Mutating a minibinder against the Psychromonas host attachment protein

The target is the host attachment protein from Psychromonas.

Target sequence: MSKTLVMVTNASAARVFSYQAHEEFSLLKEFSHPESRQKGSDLVSDRPGHYNAKGGGHGAFVSPNNPKEIEVERFAHELASWLDDQRKQNRCAQIMLVADPSFLGILNKSLNNQTAQLVFKSLNKDYSHVVPRSLPEILGLIAPKKDPLS

Starting binder sequence: HLSEEDLEGIAYSLNMMDIYLNDYDQDLDQIAKLRKKGGKKAEAEIKELQAEAAQSMDKFQKYRAYVRRKLA

The predicted pose of the binder on its target:
Amino acid sequence: MSKTLVMVTNASAARVFSYQAHEEFSLLKEFSHPESRQKGSDLVSDRPGHYNAKGGGHGAFVSPNNPKEIEVERFAHELASWLDDQRKQNRCAQIMLVADPSFLGILNKSLNNQTAQLVFKSLNKDYSHVVPRSLPEILGLIAPKKDPLS
Amino acid sequence: HLSEEDLEGIAYSLNMMDIYLNDYDQDLDQIAKLRKKGGKKAEAEIKELQAEAAQSMDKFQKYRAYVRRKLA
């Protein structure tokens, strides 16, 4: 099996592409976690301890939980679990991770050792804005084509 | 008169300019975060990011020069 999964993600959205030698680079799965962008106050009504910020907002030693960070960690665990399922089902031989430095750190912590061993390369960039047809070249998976400078 | 090949090279170059400018901006954002942390490890990472950002800007400038030559 030579299938490579390429995960291009940030804290709120992910695209996973499949790639094999001599095969096209194709979108396999998309994830969205808009809760990672929500304001901290929007969900605090569900958690009385959080709105009870006397300890968090008034004391130097206690801060309220940051709901945004919690949602980012939930998204990272969702992605890590999905990758682990792909590993368990023999659907990938190796993994490339592309994410901003902050989220890449969280995602790496969420991977179990077996899944982490499949990660052959990581890139500390948020390429969520990059159209899929540009990704193989800029990630170094194929040689540049139509580059007037080469 | 621009050929079809010229138009393809310009379109490719504009796309690369956008990518490299975004890389540059992301590196600057990360540098700012590391400066707030401080420390010897952060300083080493900042140096690496500064070199990376300079390389991204150099690539941006090269594609920009190509486009300017074609449209001159």

All structures and binding outcomes here are computed predictions, not measurements.

Is the binder weaker or stronger with tryptophan in place of Ile19 and isoleucine in place of Tyr66? In the parent sequence, the best design so far, Ile19 on the first helix rests against target Ile138, and Tyr66 on the second lies against target Pro148 and Leu149. The prediction is much weaker, with no reliable bound arrangement. Tryptophan may be too bulky for the site, though either mutation could be responsible.

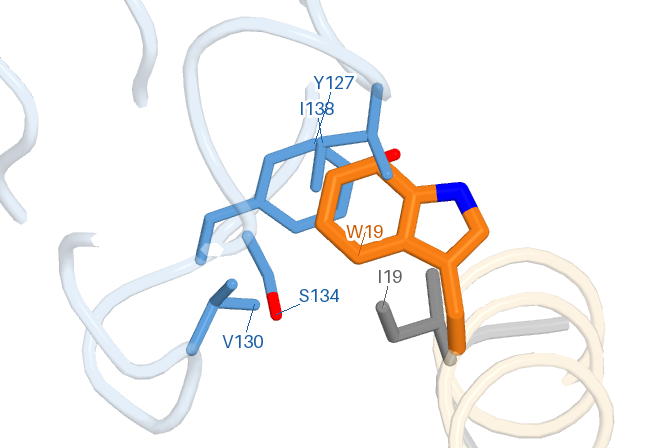
Tryptophan in place of Ile19 near target Tyr127, Val130 and Ile138, with the old side chain gray, the new one orange and target residues blue. Only one of the repeated predictions is pictured each time, with dashes for its possible hydrogen bonds; the discussion ignores those that don't recur across predictions.

What is the expected effect of aspartate in place of Glu8 and serine in place of Gly9? Early in the binder's first helix, Glu8 has no lasting partner and Gly9 only grazes target Pro148. The pair is expected to diminish binding. Asp8 forms a salt bridge with target Lys146 and Ser9 settles against Pro148, so the contacts do not explain the decline.

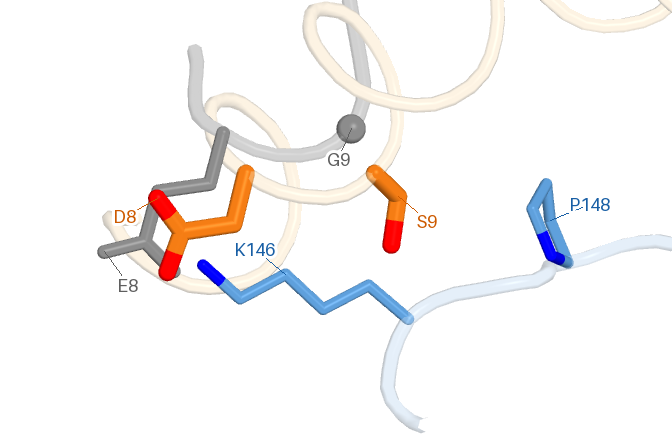
Serine in place of Gly9 and aspartate in place of Glu8, with target Lys146 and Pro148.

Would asparagine in place of Asp18 and glutamate in place of Gln26 make a stronger or a weaker candidate? Asp18 makes no stable contact, while Gln26 leans on target Asp126 and hydrogen-bonds to its backbone. Much weaker, the prediction suggests. Glu26 keeps the hydrogen bond but loses the packing. Binder Gln30 also leaves target Pro101, although Ile19 reaches target Val130. A negative charge beside Asp126 is a plausible cause, but is not tested alone.

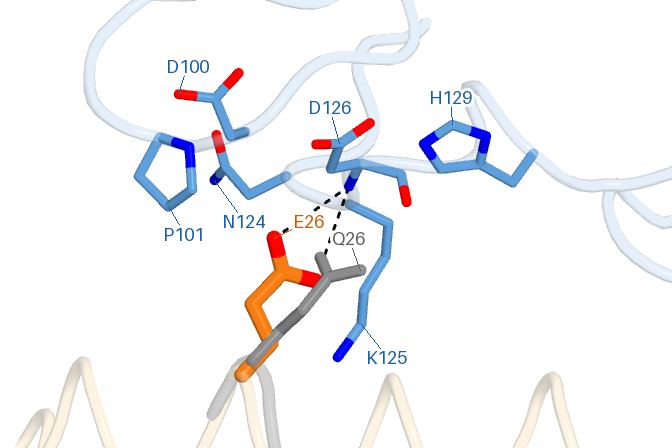
Glutamate in place of Gln26, with target Pro101, Lys125 and Asp126.

Is the interaction likely to be reinforced by lysine in place of Tyr12 and serine in place of Ile19? Tyr12, on the first helix, hydrogen-bonds to target Glu137 and nestles among Glu137, Lys146, Asp147 and Pro148, while Ile19 meets target Ile138. No, it is predicted to be severely undermined. No dependable complex emerges, perhaps because an aromatic ring and a hydrophobic contact disappear together.

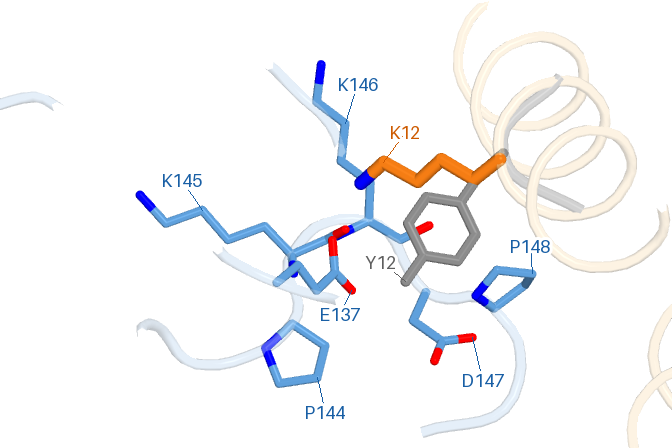
Lysine in place of Tyr12, with target Glu137, Lys146, Asp147 and Pro148.

Is the mutant with serine in place of Asn22 and tryptophan in place of Tyr66 worse at binding than the parent sequence, still the starting design? Asn22 has no consistent partner, and Tyr66 covers target Pro148 and Leu149. No, it is predicted to be better, and both mutations are kept. Ser22 touches and hydrogen-bonds to target His129, Trp66 retains the tyrosine's partners, and binder Ile19 gains target Val130. The short serine may let the first helix sit closer, or the larger ring may pack better.

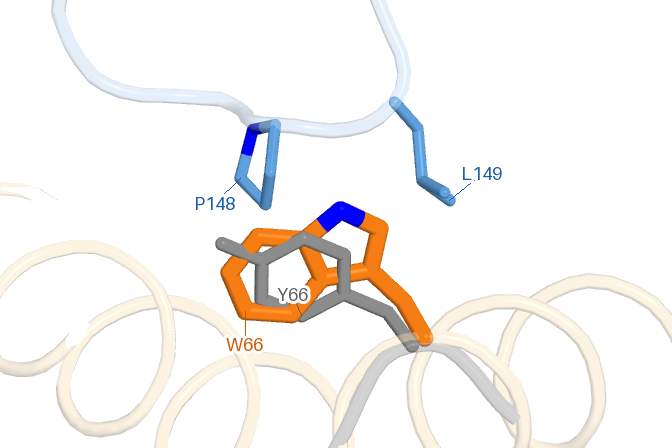
Tryptophan in place of Tyr66, with target Pro148 and Leu149.

Is binding weaker or stronger with leucine in place of Trp66, whose ring lies on target Pro148 and Leu149? Neither: predicted binding is about the same, and tryptophan stays. Leu66 holds only Pro148, while binder Ile10 picks up Leu149 and binder Tyr20 meets target Ile138. Binder Tyr12 trades its packing against target Glu137, Lys146 and Asp147 for Lys145. These gains and losses may cancel out.

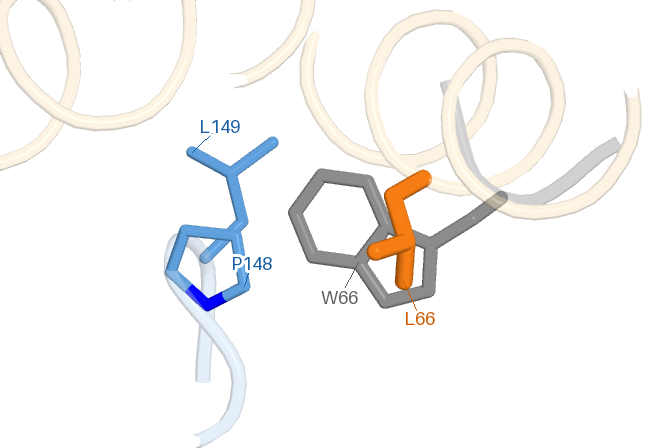
Leucine in place of Trp66, with target Pro148 and Leu149.

What effect is expected from arginine in place of Tyr12 and leucine in place of Met16? Tyr12 spans target Glu137 and the loop from Lys146 to Pro148, and Met16 touches target Ile138. Binding is expected to diminish. Arg12 forms salt bridges with target Glu137 and Asp147 and touches Lys145, while Leu16 keeps Ile138. Target Leu149 passes from binder Trp66 to Lys62. The new charge pairs may not repay the loss of the ring's broad packing.

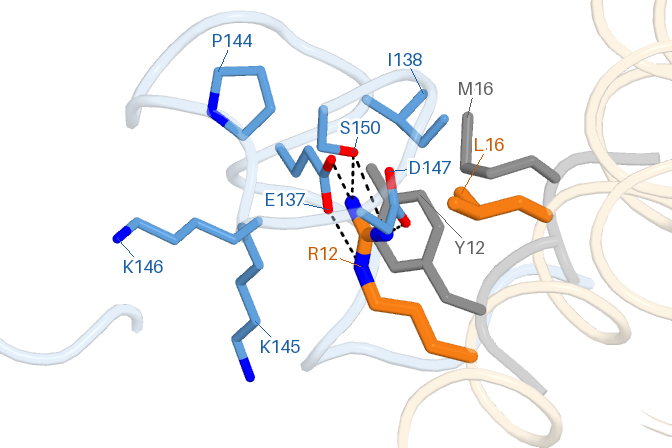
Arginine in place of Tyr12 and leucine in place of Met16, with target Glu137, Ile138 and Asp147.

Would aspartate in place of Glu8 and asparagine in place of Tyr12 give a stronger or a weaker candidate? Glu8 now brushes target Lys146, and Tyr12 engages that same loop and target Glu137. A far weaker one, as modelled. Neither new residue holds on to the target, and binder Tyr63 loses its hydrogen bond and packing with target Asp147. Asparagine is probably too short to stand in for tyrosine.

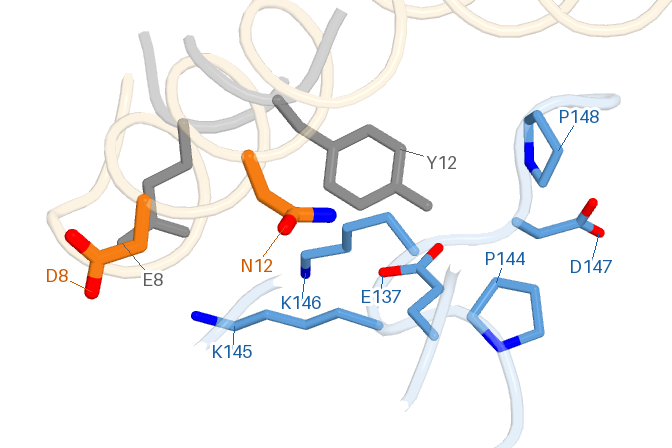
Asparagine in place of Tyr12 and aspartate in place of Glu8, with target Glu137, Lys146 and Asp147.

Are glutamate in place of Asp27 and glutamate in place of Gln30 likely to reinforce the interaction? Late in the first helix, Asp27 forms a salt bridge with target Lys125 and Gln30 rests on target Pro101. No, they are predicted to undermine it greatly. The salt bridge survives, but Glu30 hardly reaches Pro101, and binder Met16 loses target Ile138. The longer acid at 27 may nudge the helix, or a charge may be unwelcome beside the nonpolar proline.

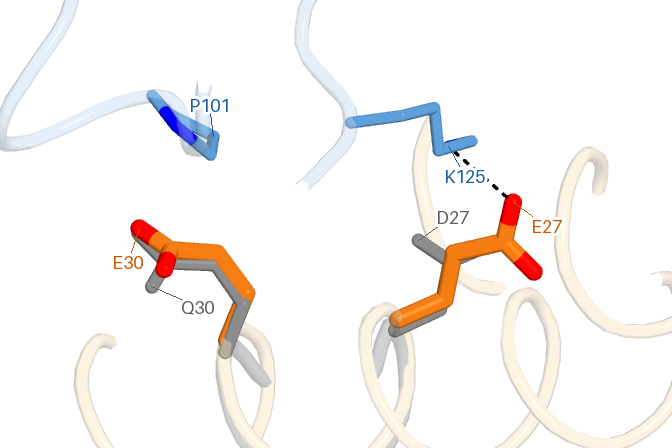
Glutamate in place of both Asp27 and Gln30, with target Pro101 and Lys125.

Does the mutant with methionine in place of Glu8 and isoleucine in place of Tyr12 bind worse than the parent sequence? Glu8 skims target Lys146, while Tyr12 joins target Glu137 to the loop around Asp147. Yes, far worse in the prediction. Met8 finds no steady partner, Ile12 keeps only target Pro148, and binder Trp66 loses target Leu149. Hydrophobicity alone seems a poor substitute for tyrosine's reach and hydroxyl group.

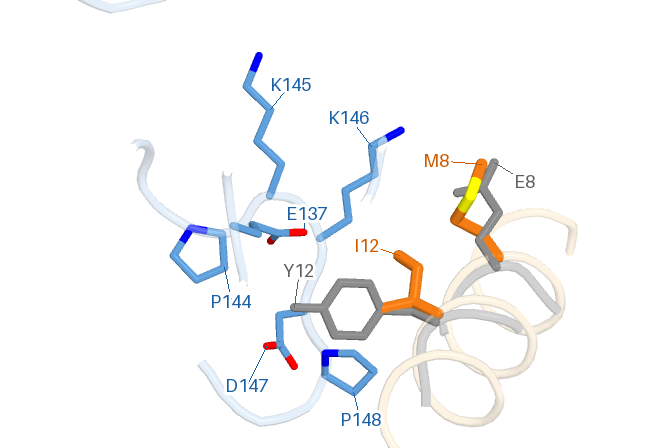
Isoleucine in place of Tyr12 and methionine in place of Glu8, with target Glu137, Lys146 and Pro148.

Is the binder weaker or stronger with proline in place of Asp23? This first-helix aspartate sits against target Lys125 and Tyr127 and hydrogen-bonds to the latter. It is computed to be much weaker. No credible placement is found, probably because proline lacks the backbone hydrogen a helix needs and cannot supply the side-chain bond either.

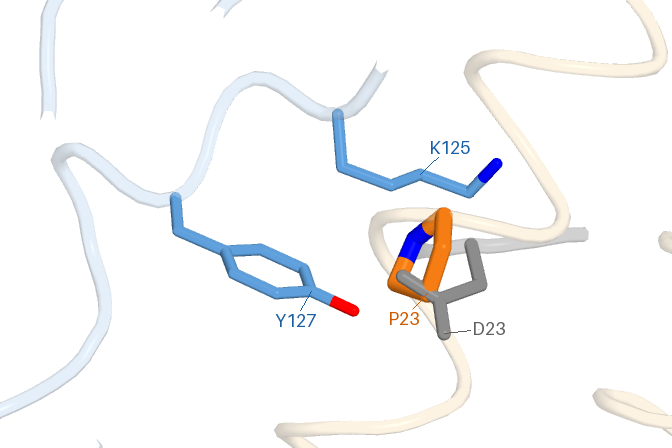
Proline in place of Asp23, with target Lys125 and Tyr127.

What is the expected effect of threonine in place of Ile19, which lies against target Val130 and Ile138? It is expected to diminish binding sharply. This mutation alone leaves the binder's position uncertain. Threonine is branched like isoleucine but smaller and polar, which suggests that this hydrophobic patch needs fuller nonpolar cover.

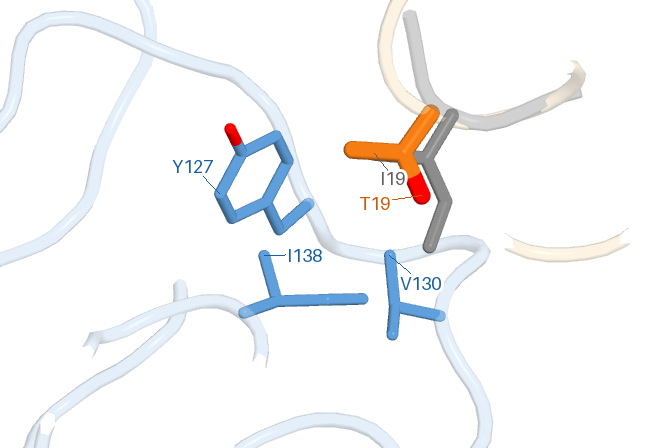
Threonine in place of Ile19, with target Tyr127, Val130 and Ile138.

Would methionine in place of Ser22 and proline in place of Asp23 make a stronger or a weaker candidate? Ser22 hydrogen-bonds to target His129, and Asp23 to target Tyr127. Far weaker, it seems from the prediction, with no trustworthy complex. Proline does similar harm alone, so little can be learned about the methionine.

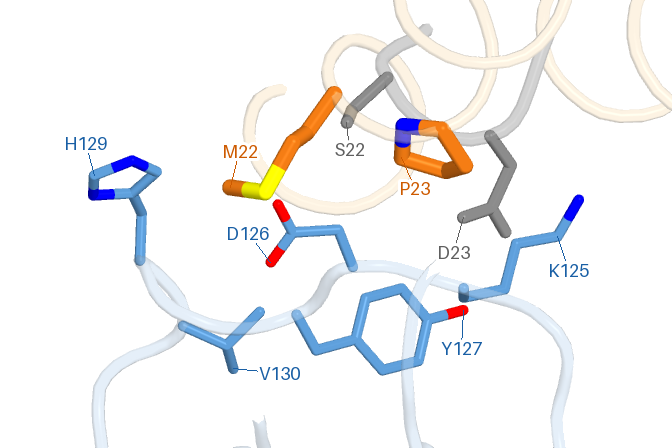
Proline in place of Asp23 and methionine in place of Ser22, with target Lys125, Tyr127 and His129.

Is the interaction likely to be reinforced by valine in place of Gly9 and tyrosine in place of Asp23? Gly9 just reaches target Pro148, and Asp23 fits against target Lys125 and Tyr127. No, the modelled interaction is badly undermined. The binder has no well-defined position on the target. Both mutations add bulk, so crowding at either site is possible.

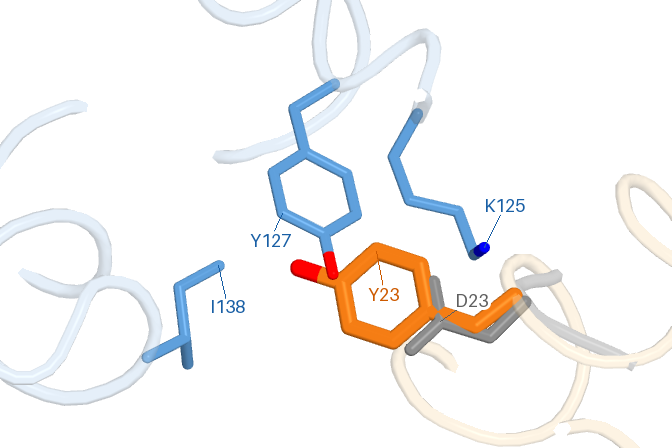
Tyrosine in place of Asp23, with target Lys125, Tyr127 and Ile138.

Is binding worse than in the parent sequence with asparagine in place of Asp23, the residue that touches target Lys125 and hydrogen-bonds to Tyr127? No, it is predicted to be better, and Asn23 joins the parent sequence. The contacts are unchanged and do not explain the gain. One possibility is that a neutral amide of the same size gives up its surrounding water more easily than a charged carboxylate.

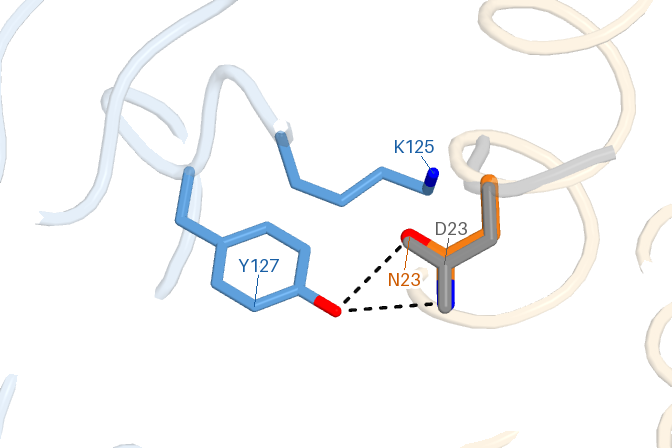
Asparagine in place of Asp23, with target Lys125 and Tyr127.

Is the binder weaker or stronger with methionine in place of Ile19 and tyrosine in place of Lys62? Ile19 covers target Val130 and Ile138, while Lys62 on the second helix grazes target Leu149. The prediction is much weaker, and no convincing complex forms. Given the other mutants at 19, isoleucine's shape may matter as well as its hydrophobicity, although Tyr62 could share the blame.

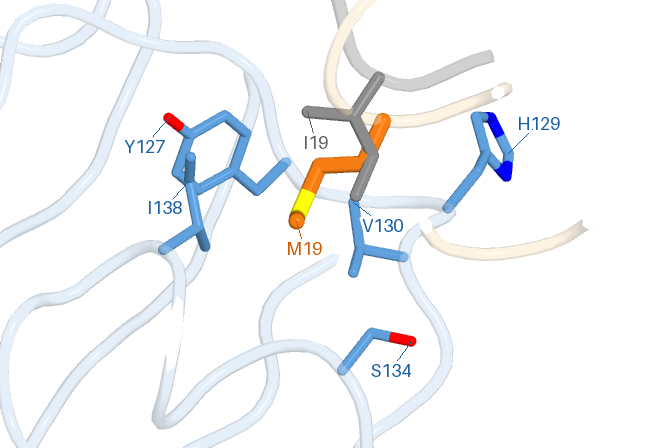
Methionine in place of Ile19, with target Tyr127, Val130 and Ile138.

What effect is expected from glutamate in place of Asp27 and methionine in place of Lys62? Asp27 pairs with target Lys125, and Lys62 lightly touches target Leu149. Binding is expected to diminish. Glu27 keeps the salt bridge and Met62 brushes target Lys145 and Lys146, but the binder shifts. Its Met16 gains target Ser134 and Glu137, and its Tyr20 hydrogen-bonds to Glu137. Its Tyr12 leaves target Lys146, Asp147 and Pro148, a loss that may outweigh those gains.

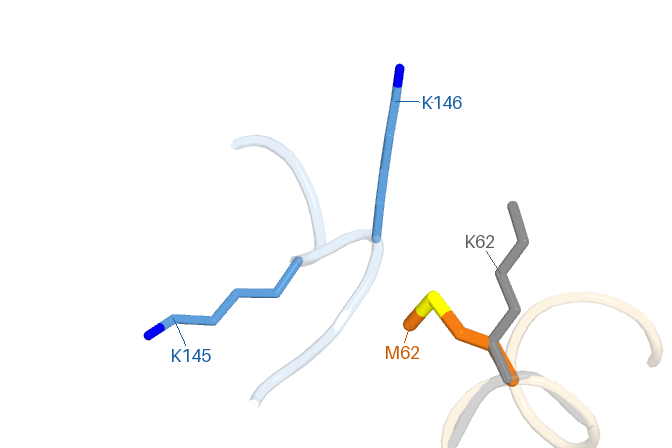
Methionine in place of Lys62, with target Lys145 and Lys146.

Would asparagine in place of Tyr12 and histidine in place of Asn15 give a stronger or a weaker candidate? Tyr12 lies against target Glu137 and the loop from Lys146 to Pro148, and Asn15 hydrogen-bonds to target Ser134. A much weaker one is predicted, with no settled binding position. This fits the other losses of Tyr12, though the larger histidine may also contribute.

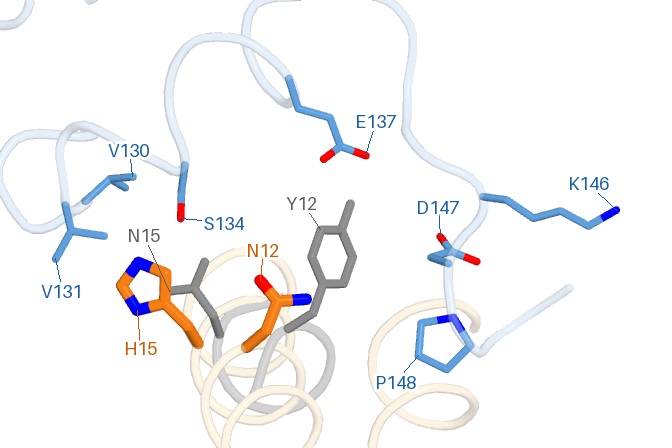
Asparagine in place of Tyr12 and histidine in place of Asn15, with target Ser134, Glu137 and Pro148.

Are aspartate in place of Asn15 and arginine in place of Met16 likely to reinforce the interaction? Both positions face a target helix, Asn15 bonding to its Ser134 and Met16 resting on its Ile138. Yes, it is predicted to be reinforced, and both mutations are kept. Asp15 preserves the hydrogen bond, and Arg16 forms a salt bridge with target Glu137. Binder Tyr20 takes over the contact with Ile138, and Ile19 adds target Tyr127. The pair probably helps by adding a charge interaction while the hydrophobic patch stays covered.

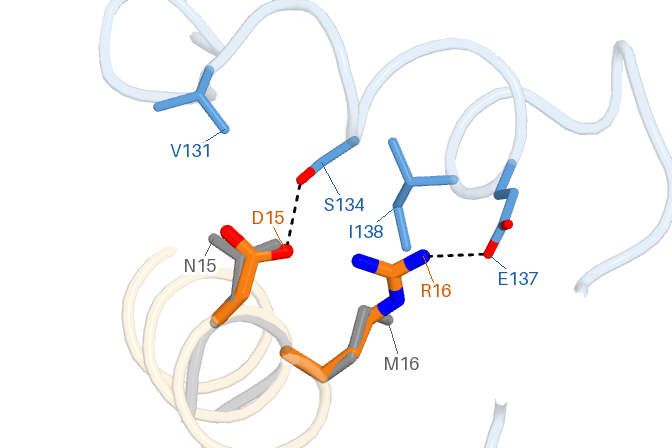
Arginine in place of Met16 and aspartate in place of Asn15, with target Ser134, Glu137 and Ile138.

Which design is best overall? It is this last mutant, predicted to bind far better than the start and with a confidently modelled interface. It carries the new residues Asp15, Arg16, Ser22, Asn23 and Trp66.

Final binder sequence: HLSEEDLEGIAYSLDRMDIYLSNYDQDLDQIAKLRKKGGKKAEAEIKELQAEAAQSMDKFQKYRAWVRRKLA

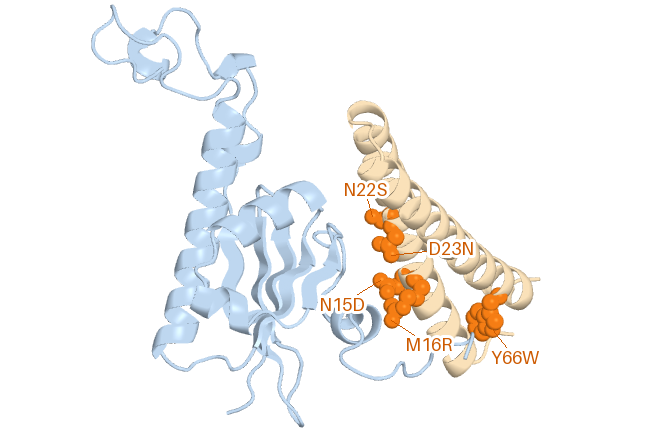
The final complex, with the target pale blue, the binder pale orange and the side chains that differ from the start as orange spheres.

What does this target want from a binder? On the first helix, the predictions favor isoleucine at 19 against target Tyr127, Val130 and Ile138. They also favor tyrosine at 12 between target Glu137 and the loop from Lys146 to Pro148, although that position is never mutated alone. Short polar residues supply hydrogen bonds: Asp15 to target Ser134, Ser22 to target His129, and neutral Asn23 to target Tyr127. Arg16 pairs with target Glu137, and Asp27 and Glu52 with target Lys125, while glutamines at 26 and 30 meet target Asp126 and Pro101. On the second helix, Tyr63 and a large hydrophobic residue at 66, tryptophan or leucine, cover the target loop from Asp147 to Leu149.

The predictions argue against replacing binder Ile19 or Tyr12 and against proline at 23. On the weaker evidence of paired mutations, they also disfavor a bulky ring at 23 and glutamate at 26, 27 or 30. A new salt bridge is no guarantee of better predicted binding, particularly when existing packing is given up for it.